The target is a bacterial methylated-DNA-protein-cysteine methyltransferase-like protein.

Target sequence: MTNDTSFYENVYKIVRQIPKGSVATYGLIAHWLGSQRASRAVGWALRAAPSGIPAHRVVKKDGTLAHAGVFGGEDFQRGWLEKEGVTFDQEGKVNMEHHVWPGPDDG

Starting nanobody, numbered sequentially along its chain: QVQLQESGGGLVQPGGSLRLSCAASGRLSSNYVASWFRQAPGKEREFVATALGSDGDTFYADSVQGRFTVSRDNAKNTVYLQMNSLKPEDTAVYYCAISQPVSGFTLKRYWGQGTQVTVSS

Structure prediction before any mutation:
Amino acid sequence: MTNDTSFYENVYKIVRQIPKGSVATYGLIAHWLGSQRASRAVGWALRAAPSGIPAHRVVKKDGTLAHAGVFGGEDFQRGWLEKEGVTFDQEGKVNMEHHVWPGPDDG
Amino acid sequence: QVQLQESGGGLVQPGGSLRLSCAASGRLSSNYVASWFRQAPGKEREFVATALGSDGDTFYADSVQGRFTVSRDNAKNTVYLQMNSLKPEDTAVYYCAISQPVSGFTLKRYWGQGTQVTVSS
Repeated sequence: MTNDTSFYENVYKIVRQIPKGSVATYGLIAHWLGSQRASRAVGWALRAAPSGIPAHRVVKKDGTLAHAGVFGGEDFQRGWLEKEGVTFDQEGKVNMEHHVWPGPDDG
Repeated sequence: QVQLQESGGGLVQPGGSLRLSCAASGRLSSNYVASWFRQAPGKEREFVATALGSDGDTFYADSVQGRFTVSRDNAKNTVYLQMNSLKPEDTAVYYCAISQPVSGFTLKRYWGQGTQVTVSS
């Protein structure tokens, strides 16, 4: 029996660590979990995220926001991110070069 | 638990190239994320580039996009930063960093001691 509960919990453990004002990509999270090929599975886990998981801080590689089903619409995800200080380009994508989170800053 | 040693820094003329290396040793996970940062005198440390793996996604600061390339050799646990078309503004101490999961998928970052890059005529 495949244990998907453990994978989802590990996604949430990583996502909780993304600071306000930063974003991570599905691929980055999947990589820390041990496989870049798991990006779709990360997306499924975030759709199921419990209240309090900052799933809105996860975006596509190019800065494109998630589709509406996860956050009640692109406008809600953008609104939350803007409130946290995240900026967007002219195409409505996150300015990834300013906001990508490559891991915690332990110092 | 993880040690990082940068090399390849030095003095170079504007328009020149340098290749920085970062040798990682210790308790490395196969799924570490490698990054380069830099700090110029009197300025805050700034992000330069990130590589997920040998063939994985990369991200670059605007100021280096198209001029710098990050890569890694998993067999050697070594991370590289190829720096082309260097400008005086690139003068800084360059730091290698890795981030990897430890117990319970808590992420931890480790830093190298830095290597000086000076771009001056």

Every structure and binding effect described here is computed rather than measured.

What happens if the binder's CDR3 takes the swap Ser99 to Thr? In the starting design, our reference, this serine makes backbone-mediated hydrogen bonds with target Trp32 and Pro102.

Prediction: The swap is predicted to weaken binding, so the reference stays. Thr99 rests against target Trp32 and Gly103 but makes neither hydrogen bond. In this setting, the new packing probably does not repay the lost polar contacts.

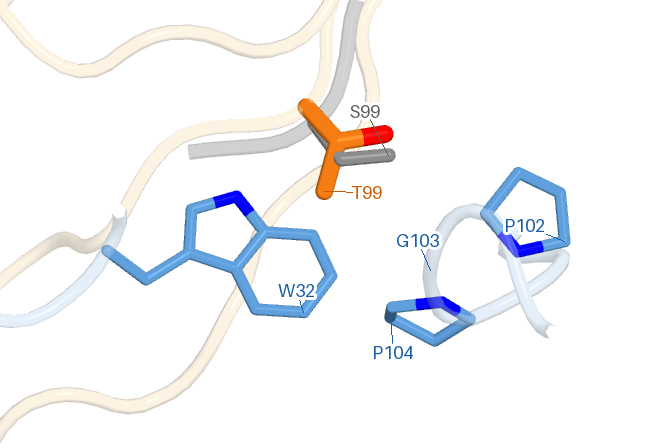
Ser99 to Thr near target Trp32, Pro102 and Gly103, with the old side chain gray, the new one orange and target residues blue. Throughout, dashed lines are the polar contacts of just the one model drawn; the text follows the consensus of the predictions, so the two can differ.

How does a candidate fare with Ser99 to Gly and Leu107 to Ile? Ser99 bonds as before, while Leu107, also in CDR3, nestles among target Gln17, Trp32, Trp101 and Pro104, with a backbone hydrogen bond to Gln17.

Prediction: Predicted affinity falls sharply, and both swaps are dropped. No reliable arrangement of the complex emerges. Glycine may loosen the loop, or isoleucine may branch too near the backbone, but their effects cannot be separated.

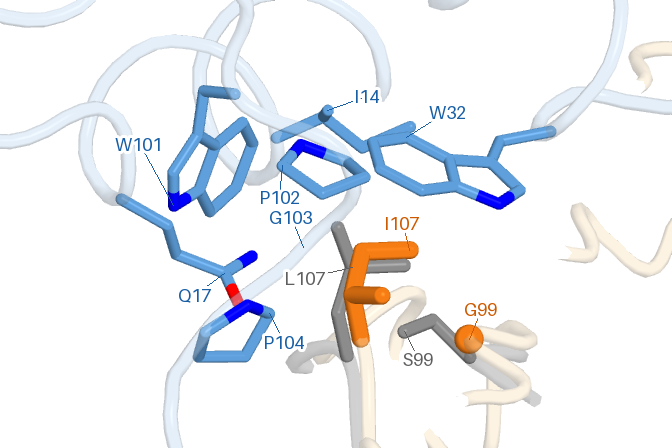
Ser99 to Gly and Leu107 to Ile, with target Gln17, Trp32 and Trp101 through Pro104.

What about Arg109 to Ala? This CDR3 arginine lies along target Pro102, Gly103 and Pro104 and hydrogen-bonds to their backbone.

Prediction: This candidate comes out far ahead in the prediction and becomes the reference. Ala109 touches target Gly103 and forms a main-chain hydrogen bond with Pro104. Binder Val33 gains contact with target His31, and framework Phe37 with target Pro102, though some other contacts lapse. The long, charged arginine may have cost more to accommodate than its hydrogen bonds returned.

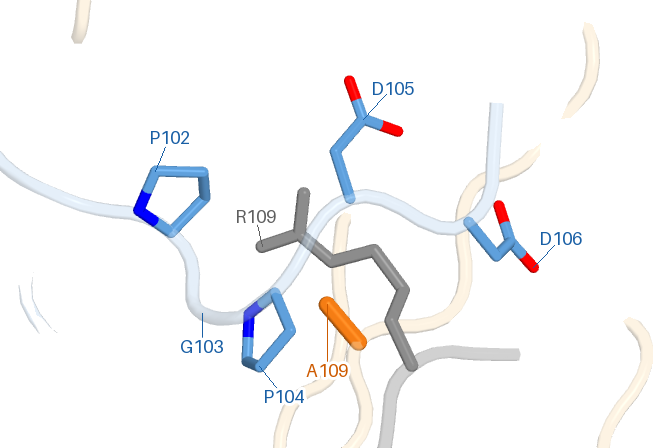
Arg109 to Ala beside the target stretch from Pro102 to Asp106.

With alanine in place, what follows from Leu107 to His and Ala109 to Ser? The leucine still meets target Gln17, Trp32, Trp101 and Pro104, and the alanine meets Gly103 and Pro104.

Prediction: The pair is predicted to destabilize the complex greatly and is set aside. The binder cannot be placed with confidence. Both swaps bring polar groups to a largely nonpolar surface, so either could be responsible.

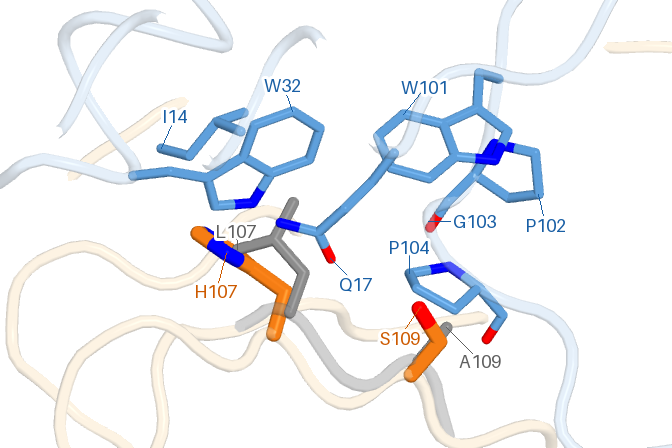
Leu107 to His and Ala109 to Ser, overlaid on the reference pose near target Trp32, Trp101, Gly103 and Pro104.

How does Val33 to Asn fare alongside Leu107 to Ser? Val33, in CDR1, contacts target Leu28, His31 and Trp32, sharing that tryptophan with binder Leu107.

Prediction: The combination is computed to be strongly unfavorable, and the reference stands. The modelled contacts are too uncertain to read. Small polar side chains plausibly leave target Trp32 without its hydrophobic partners, though neither swap is tested alone.

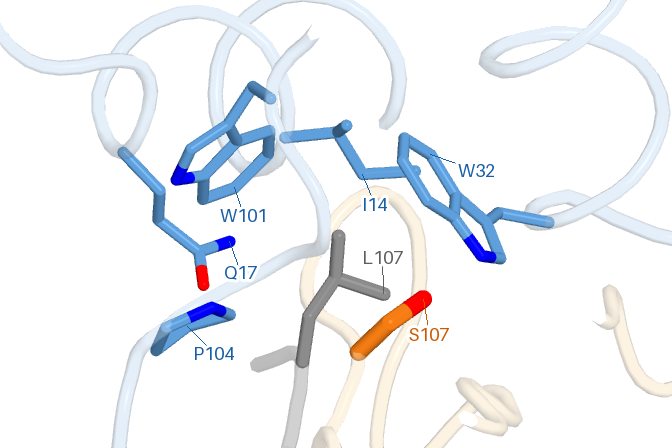
Leu107 to Ser, superimposed on the reference pose among target Gln17, Trp32, Trp101 and Pro104.

What does Ser99 to Asp do? In the current reference, the binder's serine both touches and hydrogen-bonds to target Trp32.

Prediction: Predicted affinity falls steeply, so serine stays. There is no dependable structure to inspect. A likely difficulty is that aspartate must shed water to sit beside the tryptophan, with no evident positive partner to offset its charge.

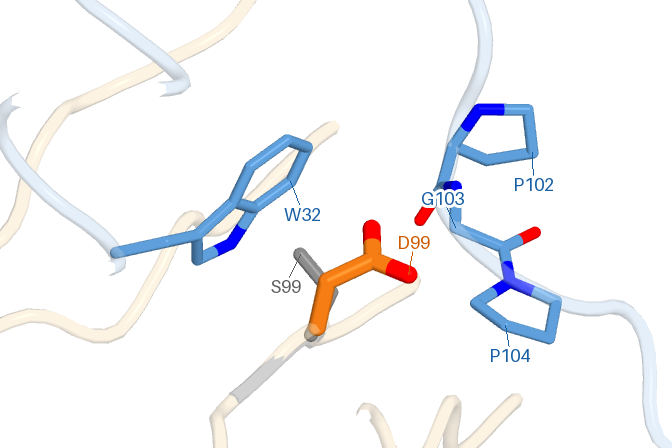
Ser99 to Asp, laid over the reference pose by target Trp32 and Pro102 through Pro104.

What if the only swap is Leu107 to Thr? Recall that this binder leucine spans target Gln17, Trp32, Trp101 and Pro104.

Prediction: Threonine is predicted to weaken binding greatly and is not kept. It still touches target Trp32 and Pro104 but loses Trp101 and Gln17, including the backbone hydrogen bond. CDR1 also gives up contacts with target His31 and Trp32. The shorter, more polar side chain seems unable to fill the space leucine occupies.

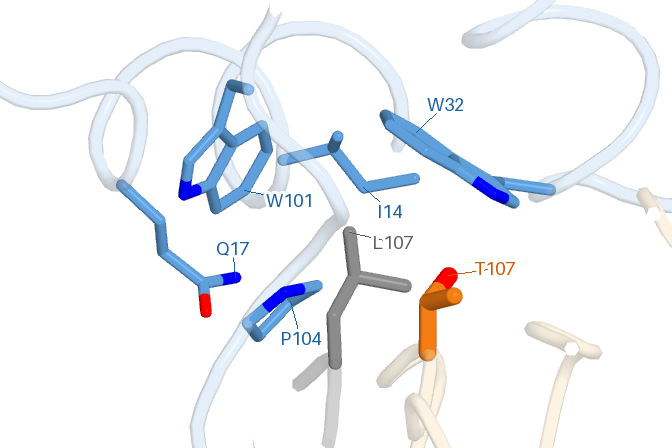
Leu107 to Thr amid target Ile14, Gln17, Trp32, Trp101 and Pro104.

And Leu107 to Arg? Here a longer side chain replaces the binder leucine that contacts target Trp32 and Trp101.

Prediction: The candidate comes out far behind in the prediction, and leucine remains. Its placement on the target is unresolved. Arginine can stack on aromatic rings, but this site probably suits a compact, nonpolar group better.

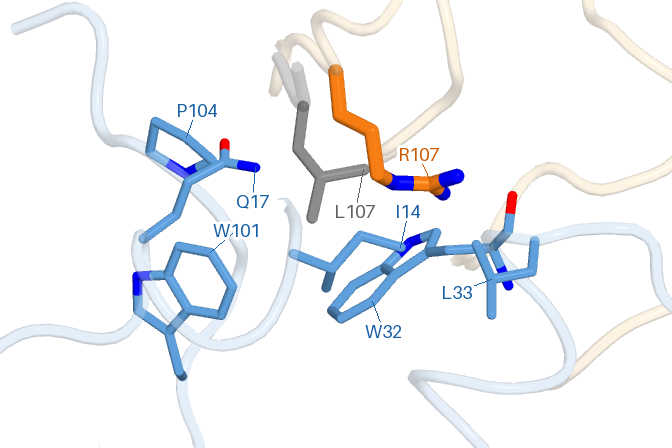
Leu107 to Arg, overlaid on the reference pose with target Gln17, Trp32, Leu33 and Trp101.

What should we expect from Ser99 to Gln? The binder serine's partner is still target Trp32, through packing and hydrogen bonding.

Prediction: Predicted affinity is about unchanged, and the reference holds. Gln99 keeps the packing and backbone hydrogen bond with target Trp32, and also touches Pro102 and bonds to its backbone. Position 99 apparently has room for a larger neutral residue, which suggests that aspartate's difficulty is its charge.

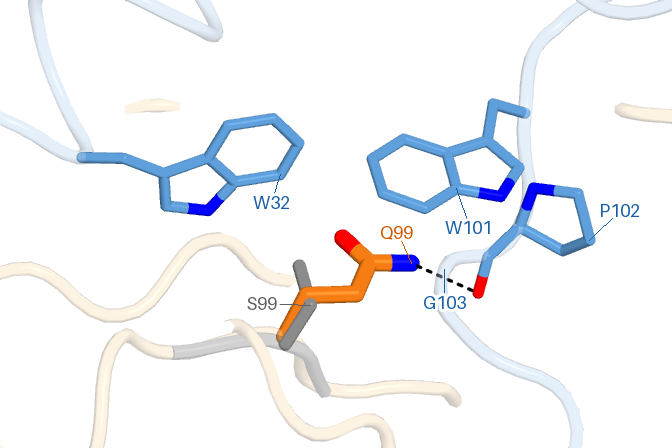
Ser99 to Gln next to target Trp32, Trp101, Pro102 and Gly103.

Turning to CDR1, what is the effect of Tyr32 to Phe? This binder tyrosine makes a backbone hydrogen bond to target His31.

Prediction: The swap is computed to be roughly neutral and is not adopted. Phe32 keeps the bond, as expected for a contact that needs no ring hydroxyl. Elsewhere, binder Arg38 gains a salt bridge with target Glu97 and binder Asn31 leaves target Gly34, with no clear net effect.

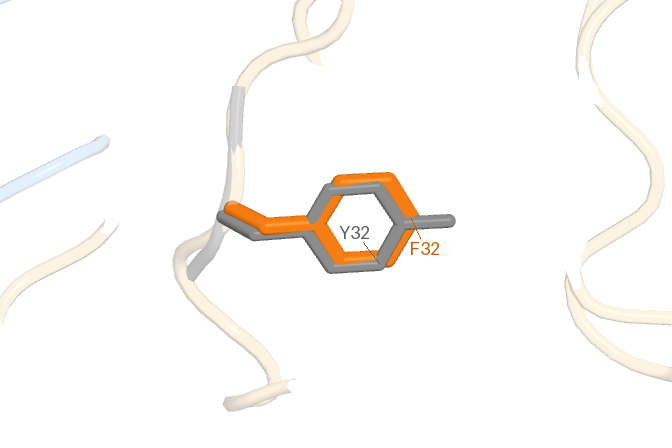
Tyr32 to Phe on the binder, with no target residue near enough to draw.

In CDR2, how does Gly53 to Ser turn out? The glycine only grazes target His31.

Prediction: The candidate comes out about level in the prediction, leaving the reference in place. Ser53 is just as marginal a neighbor of His31, which may explain the tolerance. Binder Phe47 picks up target Met96, while binder Asp57 loses its salt bridge to target Lys61.

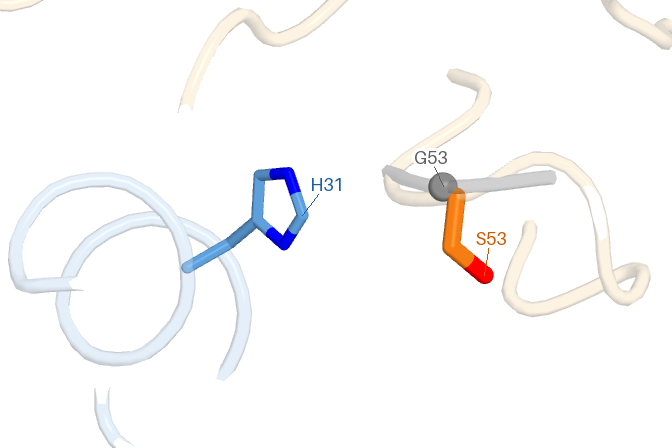
Gly53 to Ser beside target His31.

What comes of adding a hydroxyl with Phe59 to Tyr? This CDR2 ring sits against target Thr25, Leu28 and Lys61.

Prediction: The swap is predicted to destabilize the complex markedly, and phenylalanine stays. Tyr59 still touches target Thr25 and Lys61 and adds a hydrogen bond to Thr25, but it loses Leu28. The hydroxyl may pull the ring from a hydrophobic contact worth more than the new bond.

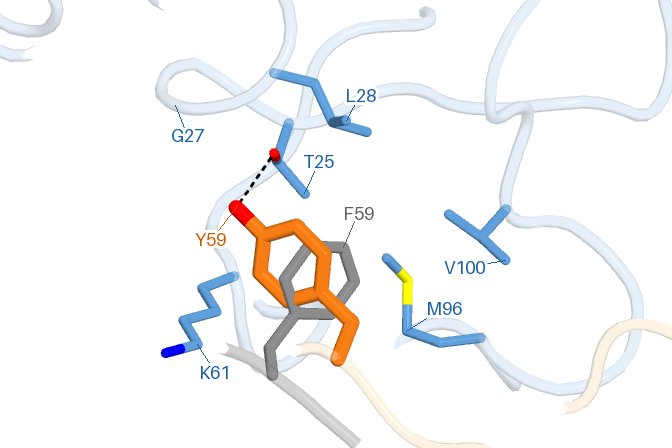
Phe59 to Tyr among target Thr25, Leu28, Lys61 and Val100.

Where do Asn31 to Tyr and Thr50 to Glu lead? Asn31, in CDR1, contacts target His31, Trp32 and Gly34 and bonds to the Trp32 backbone. Thr50, in CDR2, just brushes target Leu28.

Prediction: Predicted affinity falls a long way, and neither swap is carried forward. The complex has no trustworthy geometry. Tyrosine could crowd the asparagine's site, or glutamate could bring a charge too near target Leu28; this candidate cannot tell us which.

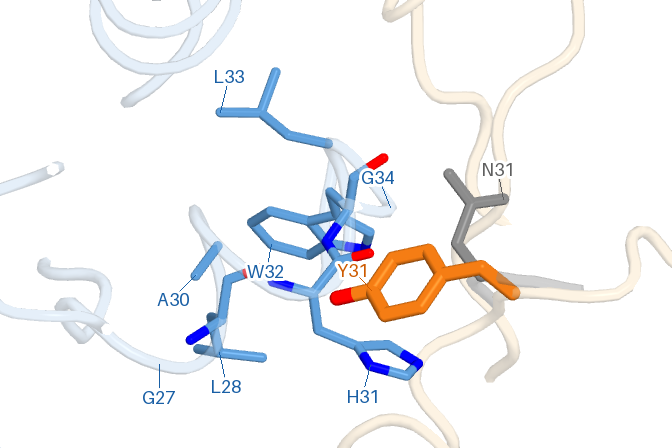
Asn31 to Tyr, superimposed on the reference pose near target His31, Trp32 and Gly34.

Back in CDR3, what does Gln100 to Glu bring? This binder glutamine has only a glancing contact with target Trp32.

Prediction: The swap is predicted to leave binding much as it is, and glutamine stays. Glu100 likewise hardly reaches target Trp32, although binder Ser99 loses its backbone hydrogen bond to that residue. At the rim of the interface, the new charge can probably remain in water.

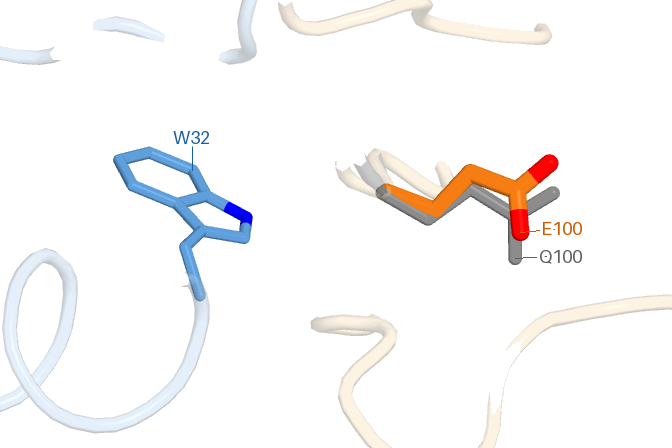
Gln100 to Glu near target Trp32.

What happens when CDR1 takes both Tyr32 to Pro and Val33 to Tyr? Tyr32 has its backbone bond to target His31, and Val33 lies against target Leu28, His31 and Trp32.

Prediction: Together they are computed to be highly unfavorable, so the reference is retained. Pro32 preserves the bond, and Tyr33 meets target Leu28 and Trp32 but no longer His31. Binder Leu52 loses its packing with target Gly27 and Leu28 and its backbone bond to His31. A bulkier or stiffer CDR1 may be displacing neighboring CDR2.

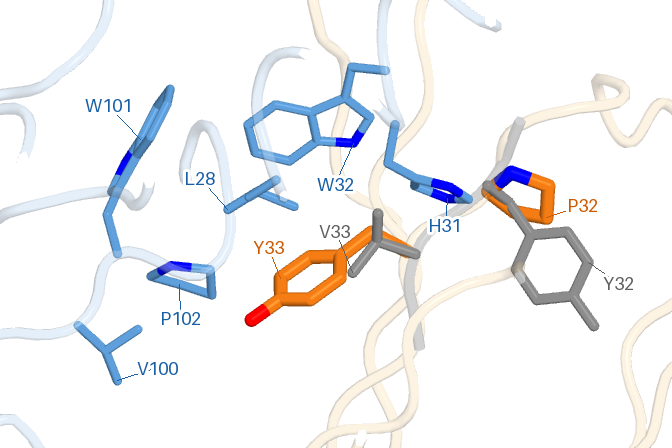
Tyr32 to Pro and Val33 to Tyr, with target Leu28, His31 and Trp32.

How does Ala34 to Gly fare together with Ser99 to Thr? Ala34, in CDR1, has no consistent contact with the target, while binder Ser99 touches and hydrogen-bonds to target Trp32.

Prediction: Predicted affinity rises, and this candidate becomes the reference. Thr99 keeps the packing and backbone hydrogen bond with target Trp32, while its side chain now bonds to the backbone of target Pro102. Binder Lys108 gains a salt bridge with target Asp106. Threonine alone comes out behind in the starting design, so its surroundings seem to matter. Gly34 or Ala109 may let it settle differently, but neither new swap can be credited separately.

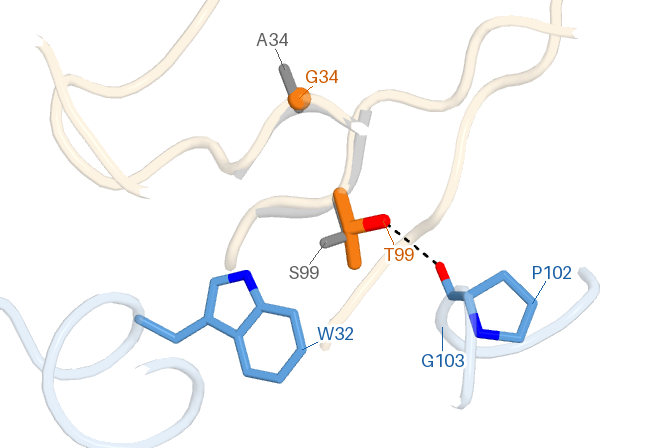
Ala34 to Gly and Ser99 to Thr, with target Trp32, Pro102 and Gly103.

This candidate is the best overall. It carries Ala34 to Gly, Ser99 to Thr and Arg109 to Ala, and comes out far ahead of the start in the prediction, with a confidently modelled interface.

Final sequence: QVQLQESGGGLVQPGGSLRLSCAASGRLSSNYVGSWFRQAPGKEREFVATALGSDGDTFYADSVQGRFTVSRDNAKNTVYLQMNSLKPEDTAVYYCAITQPVSGFTLKAYWGQGTQVTVSS

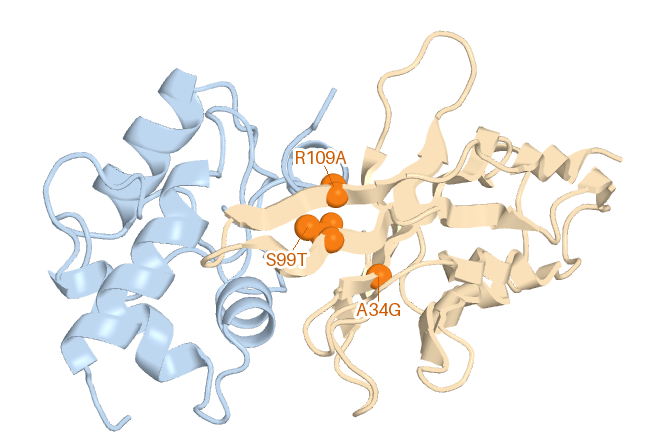
The whole final complex, with the target pale blue, the binder pale orange and the side chains that differ from the start as orange spheres.

What does this target want from a binder? The predictions favor closely fitted nonpolar side chains around target Leu28, Trp32 and Trp101. On the binder, that means leucine at 107, phenylalanine rather than tyrosine at 59, and probably valine at 33, which is changed only in pairs. Binder Leu52, Phe105 and framework aromatics extend the modelled interface but are untested.

Along target Pro102 to Pro104, the predictions favor a small alanine at binder position 109 and a neutral hydrogen-bonding residue at 99, with threonine doing best in the company of Gly34 and Ala109. Binder positions 32, 53 and 100 tolerate modest swaps. The changes to avoid, by these predictions, are polar or charged residues at 107, aspartate at 99, a return to arginine at 109 and, less certainly, bulky rings at 31 or 33.